Scientist: The surface this minibinder covers is mostly helical, with a cluster of arginines beside a stretch of hydrophobic and polar side chains. It belongs to a metal-sensitive transcriptional regulator from Micrococcaceae.

The target sequence is: MRTADEATRKRILNRLKRARGQLDAVINAVETDGSCREVVTQLSAVSTALDRAGFAIVSTAMQYCIADPEKASKEEDGLSVEELEKLFLSLS

The 86-residue starting binder is: SDLEDDAQNAAMIVSELIGELATEENKKIIEELEKLVKEVEEAESISEVIKILEKILEKIDELKGVDKSYAKNVINAIIAYLKVLQ

A model of the two together, with the target as the first chain:
Amino acid sequence: MRTADEATRKRILNRLKRARGQLDAVINAVETDGSCREVVTQLSAVSTALDRAGFAIVSTAMQYCIADPEKASKEEDGLSVEELEKLFLSLS
Amino acid sequence: SDLEDDAQNAAMIVSELIGELATEENKKIIEELEKLVKEVEEAESISEVIKILEKILEKIDELKGVDKSYAKNVINAIIAYLKVLQ
């Protein structure tokens, strides 16, 4: 995330790491013959955690694209607000 | 908290969009929009953020002499994503 400051990058990483930890718990539940209900419930939590990370990622990128479109296009390989809008919709 | 971060990000995006629509003709509507953006920052739930963003869309329709389609498209995309999160 070239457009994110250090604090914002850490928040995104923390959301992703939380989702990773939750996914590890799902893997362990399957490996130890956890109930189907427990596994599906835990997997649903992973999906939610990933959605929250996705919002942070795309909304952060969108802020930078709106503020300075030419700089964002140069630094993010031509990324535009229109592409970010499509990304929001694809994750929704 | 995650809610505070998400509400702040949404508010910052909308604030920038409103700034691009600002004209002297629309000064009063812009001031009302800025107050609604502050309400987004203070929202206590994703559902509340969505409701305020919908009010912002309605208020944006009152603007005169400006192309508001870009701002409305972005705000609608934010709303659609937030509905997944609630």

How are the candidates compared?

Colleague: All structures and effects on binding come from computer modelling, not measurement. Each candidate adds one mutation to the template, meaning the best design so far, and is judged against it. The binder meets the target through helices 1 and 4.

Scientist: What does V74->F do in binder helix 4?

Colleague: It is predicted to diminish binding. The valine only grazes target M62, V81 and E85. A phenyl ring may be too bulky there, but this candidate has no reliable modelled arrangement to check that against.

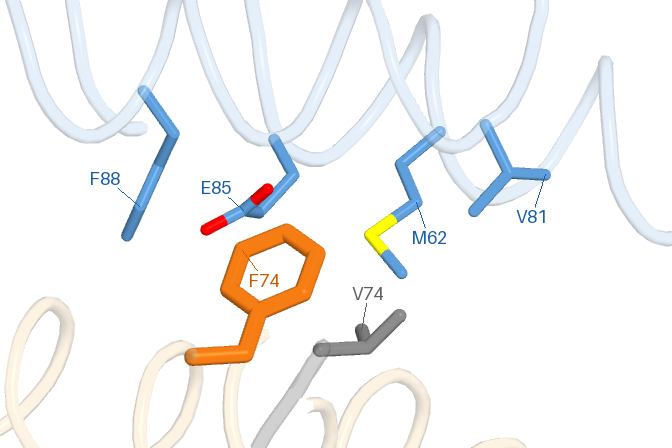
Binder mutation V74->F is shown with the old side chain gray, the new one orange, and target M62, V81, E85 and F88 blue. Dashes in these pictures mark polar contacts in a single prediction; the text goes by what most predictions agree on, which may be fewer bonds.

Scientist: And E16->V, in helix 1?

Colleague: That is also predicted to diminish binding. The glutamate rests against target I66. The new complex cannot be placed with confidence, though a short, branched valine might reach less far and suit the helix less well.

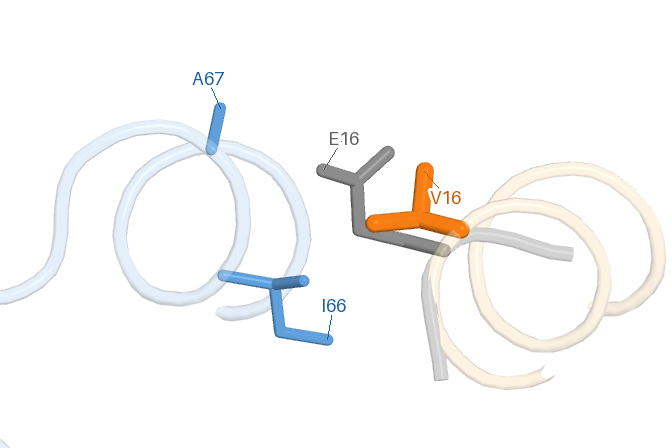
E16->V is shown with target I66 and A67.

Scientist: What about D6->E, on the same helix?

Colleague: Predicted binding diminishes sharply. The aspartate forms a salt bridge with target R15 and lies against target F55. Glutamate keeps the charge, so its extra length is the likely problem, although its placement is uncertain.

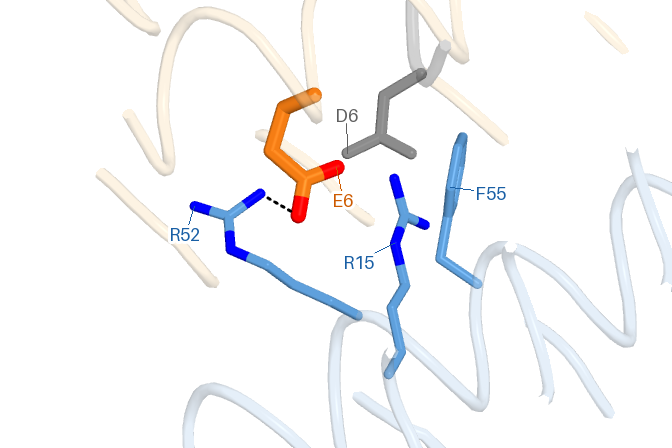
D6->E is shown with target R15, R52 and F55.

Scientist: How does M12->N fare, further along helix 1?

Colleague: It is predicted to boost binding, and this candidate becomes the template. Methionine simply leans on target Q63, whereas asparagine keeps that contact and adds a hydrogen bond, plausibly a better match for a polar amide. Elsewhere, binder E16 gains contact with target A67, and binder D5 loses its salt bridge to target R15.

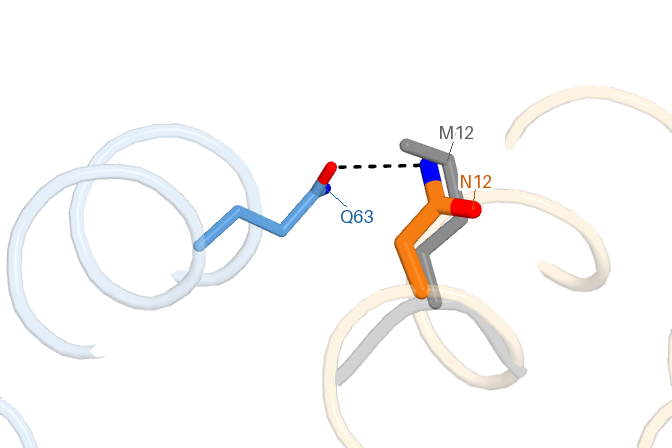
M12->N is shown with target Q63.

Scientist: What does D6->E do on this new template?

Colleague: Again it is predicted to diminish binding greatly, and no trustworthy arrangement emerges. The binder's new asparagine apparently cannot compensate for disturbing the aspartate beside target R15 and F55.

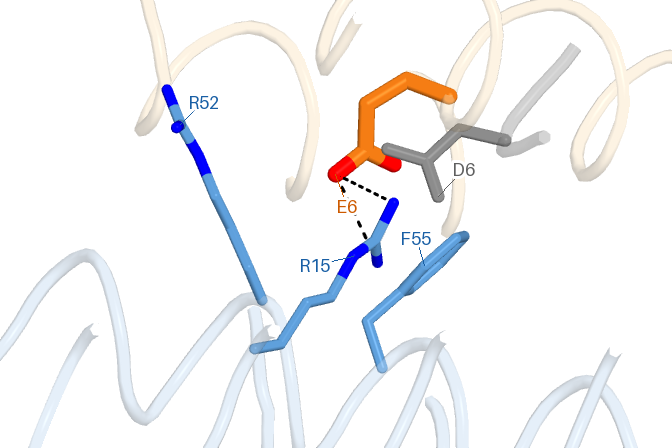
D6->E appears beside target R15, R52 and F55.

Scientist: And D2->S, near the start of helix 1?

Colleague: Binding is predicted to diminish steeply. Binder D2 forms salt bridges with target R15 and R18, and also meets R15 through packing and a backbone hydrogen bond. The serine complex is too uncertain to interpret, but a neutral side chain cannot supply those charge pairs.

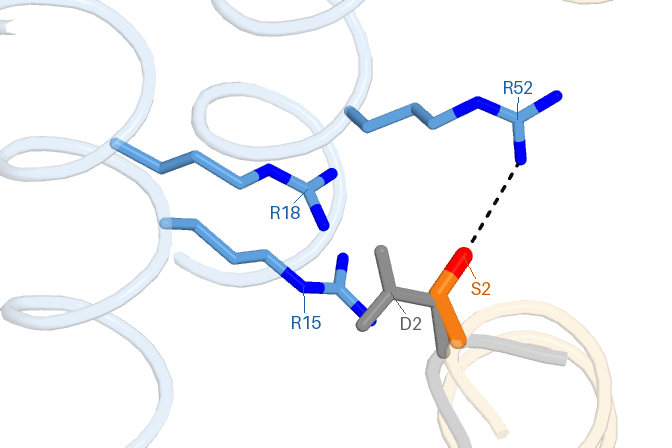
D2->S is shown with target R15, R18 and R52.

Scientist: What happens with D5->E, a turn along?

Colleague: Predicted binding is about unchanged, so the template keeps D5. Glutamate still touches target R11, but its salt bridge moves from there to target R15, which may be an even trade.

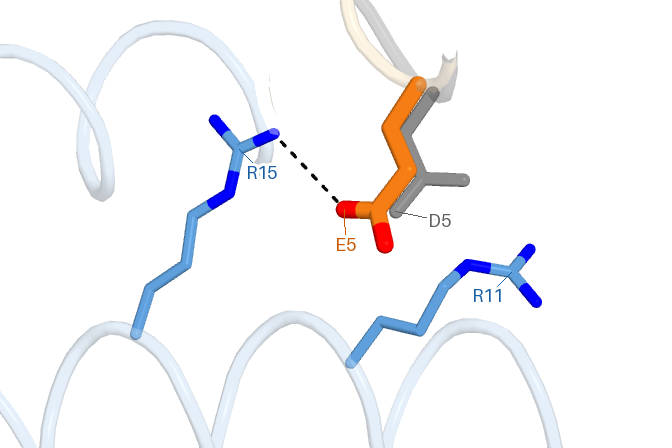
D5->E is shown with target R11 and R15.

Scientist: What about E16->L?

Colleague: This mutation is predicted to boost binding and joins the template. Glutamate contacts target I66 and A67, while leucine lies against target Q63 and I66. Given the valine result, being hydrophobic seems insufficient. Leucine probably adds the reach and helix preference this spot needs.

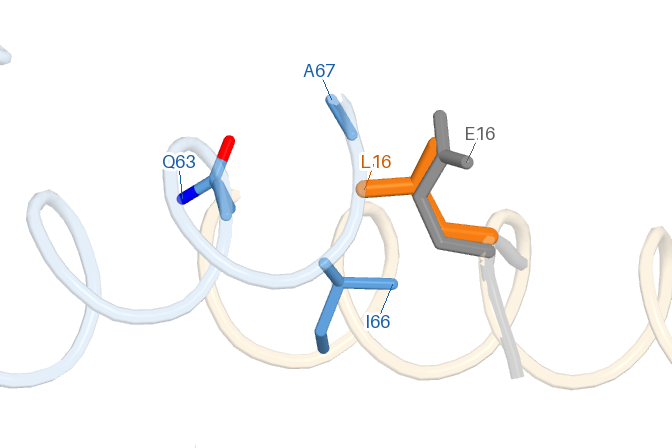
E16->L is shown with target Q63, I66 and A67.

Scientist: Over on helix 4, what does A80->N do?

Colleague: It leaves predicted binding much the same and is not kept. Alanine brushes target L89 and S92, and asparagine brushes only L89, suggesting a peripheral position. Binder Y81 also loses its contact with target S92.

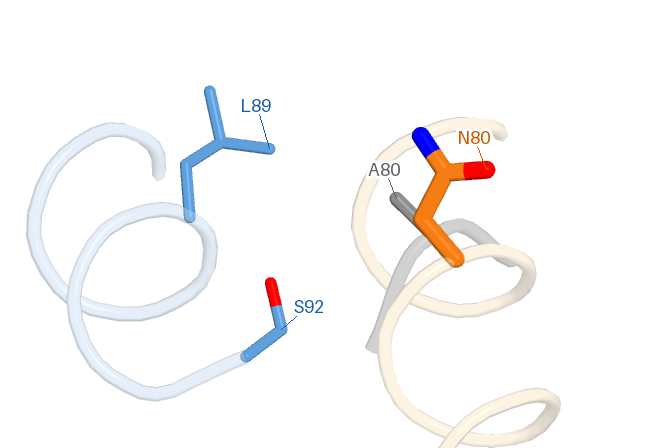
A80->N is shown with target L89 and S92.

Scientist: How does D2->L compare with the template?

Colleague: It is predicted to diminish binding severely. Leucine keeps the packing and backbone hydrogen bond with target R15 and reaches target R52, but the salt bridges to target R15 and R18 disappear. Binder D5 regains its bridge to R15, apparently without making up the loss. Together with serine, this suggests the negative charge matters.

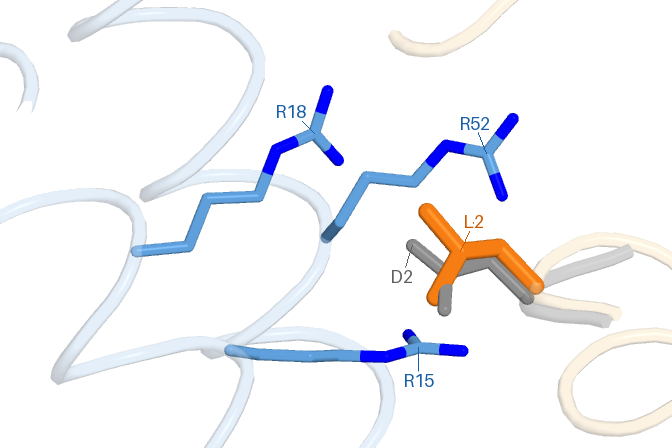
D2->L is shown with target R15, R18 and R52.

Scientist: And Y81->A, in helix 4?

Colleague: Little change in binding is predicted, and the template keeps tyrosine. It hydrogen-bonds to the backbone of target D51 and F55 and contacts target D51, G54, F55, F88, L91 and S92. Alanine retains only the packing against F55, F88 and L91. Neighbours may compensate, since binder V84 now touches target D51 and binder L85 gains a backbone hydrogen bond with target R52.

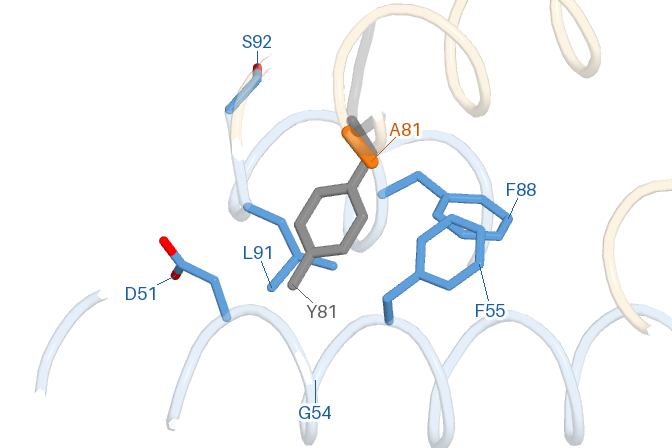
Y81->A is shown with target D51, G54, F55, F88, L91 and S92.

Scientist: What comes of Y70->Q, on the same helix?

Colleague: A boost in binding is predicted, so glutamine enters the template. Both side chains sit against target V81, and the contacts do not explain the gain.

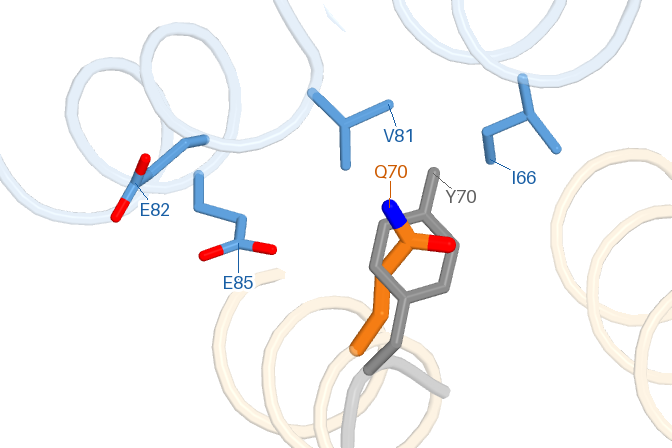
Y70->Q is shown with target I66, V81, E82 and E85.

Scientist: Back on helix 1, what about I13->T?

Colleague: Threonine is predicted to diminish binding. Isoleucine nestles against target S59, M62 and Q63, and threonine trades that packing for a hydrogen bond to Q63. Binder N9 gains a backbone hydrogen bond to target Q63, and binder Y81 touches target G54. However, the hydrogen bonds from binder N9 to target S59 and from binder N12 to target Q63 vanish. The losses seem to outweigh the gains.

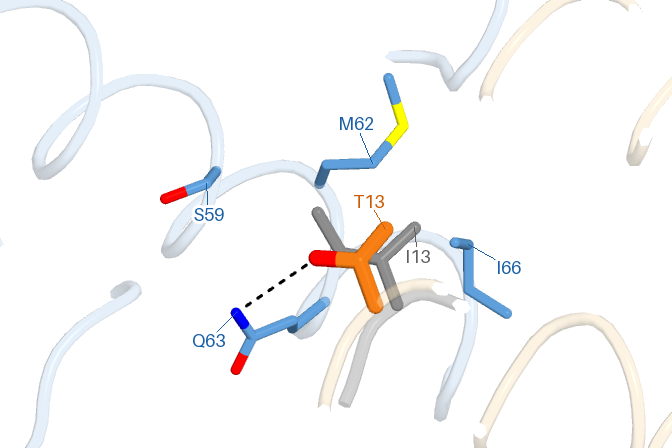
I13->T is shown with target S59, M62, Q63 and I66.

Scientist: How does D6->W fare?

Colleague: Predicted binding diminishes greatly. Tryptophan lies against target R52 and F55 but gives up the salt bridge to target R15. Binder D2 also pairs with target R52, losing its bridge to target R18 and its packing and backbone hydrogen bond with R15. The large ring appears to upset the whole charged patch.

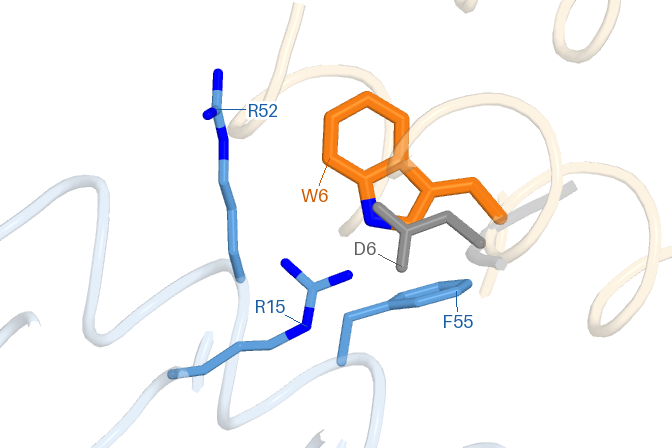
D6->W is shown with target R15, R52 and F55.

Scientist: And I78->W, in helix 4?

Colleague: It is predicted to diminish binding sharply. Both residues contact target F55 and F88, but other contacts shift. Binder D2 stops packing against target R15 and pairs with target R52, while binder D6 leaves target F55. Binder Q70 moves from target V81 to target E85, which also gains a hydrogen bond from binder N73. The added bulk may push the binder out of position.

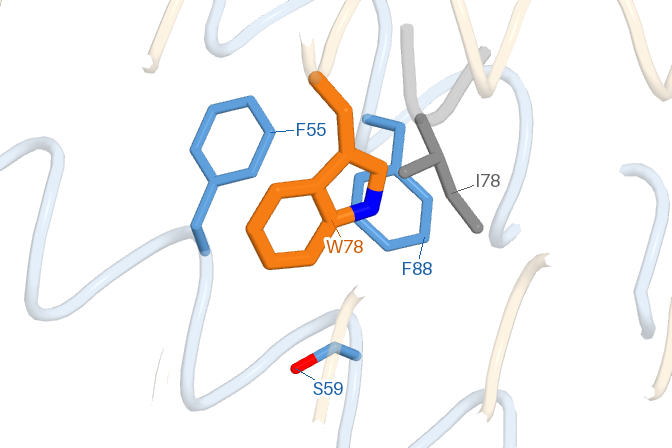
I78->W is shown with target F55, S59 and F88.

Scientist: What does N73->E do on that helix?

Colleague: Binding is predicted to hold roughly steady, and the mutation is not kept. Asparagine scarcely reaches target E85. Glutamate puts a like charge near it, perhaps tolerated because water screens the repulsion.

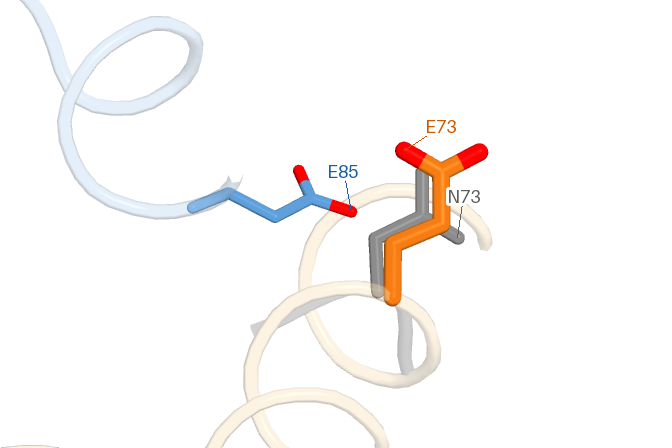
N73->E is shown with target E85.

Scientist: What about I13->L?

Colleague: Leucine is predicted to diminish binding. It touches target S59, M62 and Q63 as isoleucine does, but binder N9 loses its hydrogen bond to S59. Threonine costs that bond too, so isoleucine's particular shape may help position its neighbour.

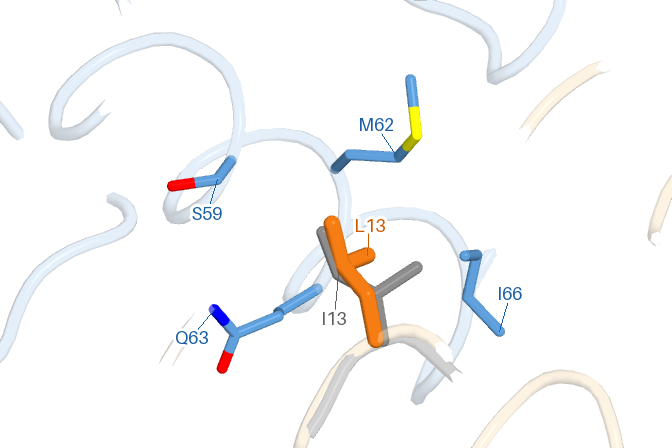
I13->L is shown with target S59, M62, Q63 and I66.

Scientist: And D6->Y?

Colleague: This candidate is predicted to diminish binding severely. Tyrosine contacts target R52 and F55 and hydrogen-bonds to R52, but the salt bridge to target R15 is gone, and binder D2 rearranges as it does with tryptophan. The position seems to need both aspartate's charge and its short length.

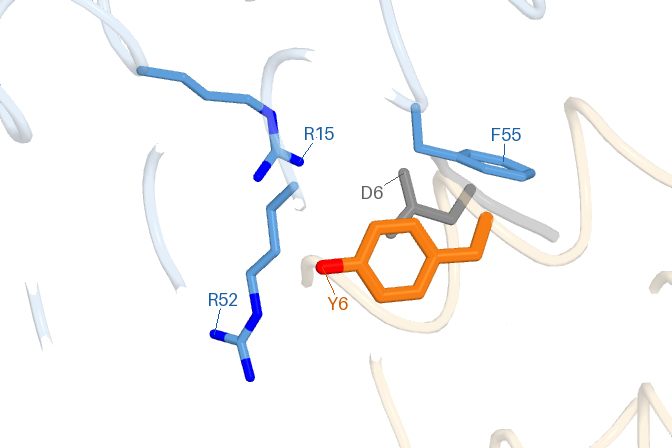
D6->Y is shown with target R15, R52 and F55.

Scientist: Which design comes out best overall?

Colleague: The template carrying M12->N, E16->L and Y70->Q. Together they are predicted to boost binding greatly over the start, with a confidently modelled interface.

Its sequence is: SDLEDDAQNAANIVSLLIGELATEENKKIIEELEKLVKEVEEAESISEVIKILEKILEKIDELKGVDKSQAKNVINAIIAYLKVLQ

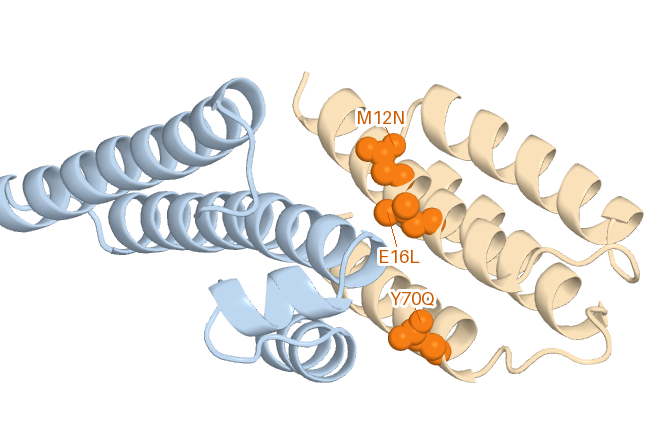
The whole final complex is shown with the target pale blue, the binder pale orange, and the side chains changed by M12->N, E16->L and Y70->Q as orange spheres.

Scientist: So what does this target want from a binder?

Colleague: On binder helix 1, the predictions favor aspartates at positions 2 and 6, both paired with target R15 and the first also with target R18. They favor amides at binder positions 9 and 12 for hydrogen bonds around target S59 and Q63, isoleucine at 13 against target M62, and leucine at 16 against target I66.

On helix 4, they favor glutamine over tyrosine at 70, and a moderately sized hydrophobic residue, isoleucine, at 78 against target F55 and F88. Binder positions 5, 73, 80 and 81 tolerate the mutations tried, even where the original side chain makes extensive contact.

The changes to avoid in the binder are removing the charge at 2, lengthening or enlarging the residue at 6, reshaping 13, placing valine at 16, and putting bulky rings at 74 or 78.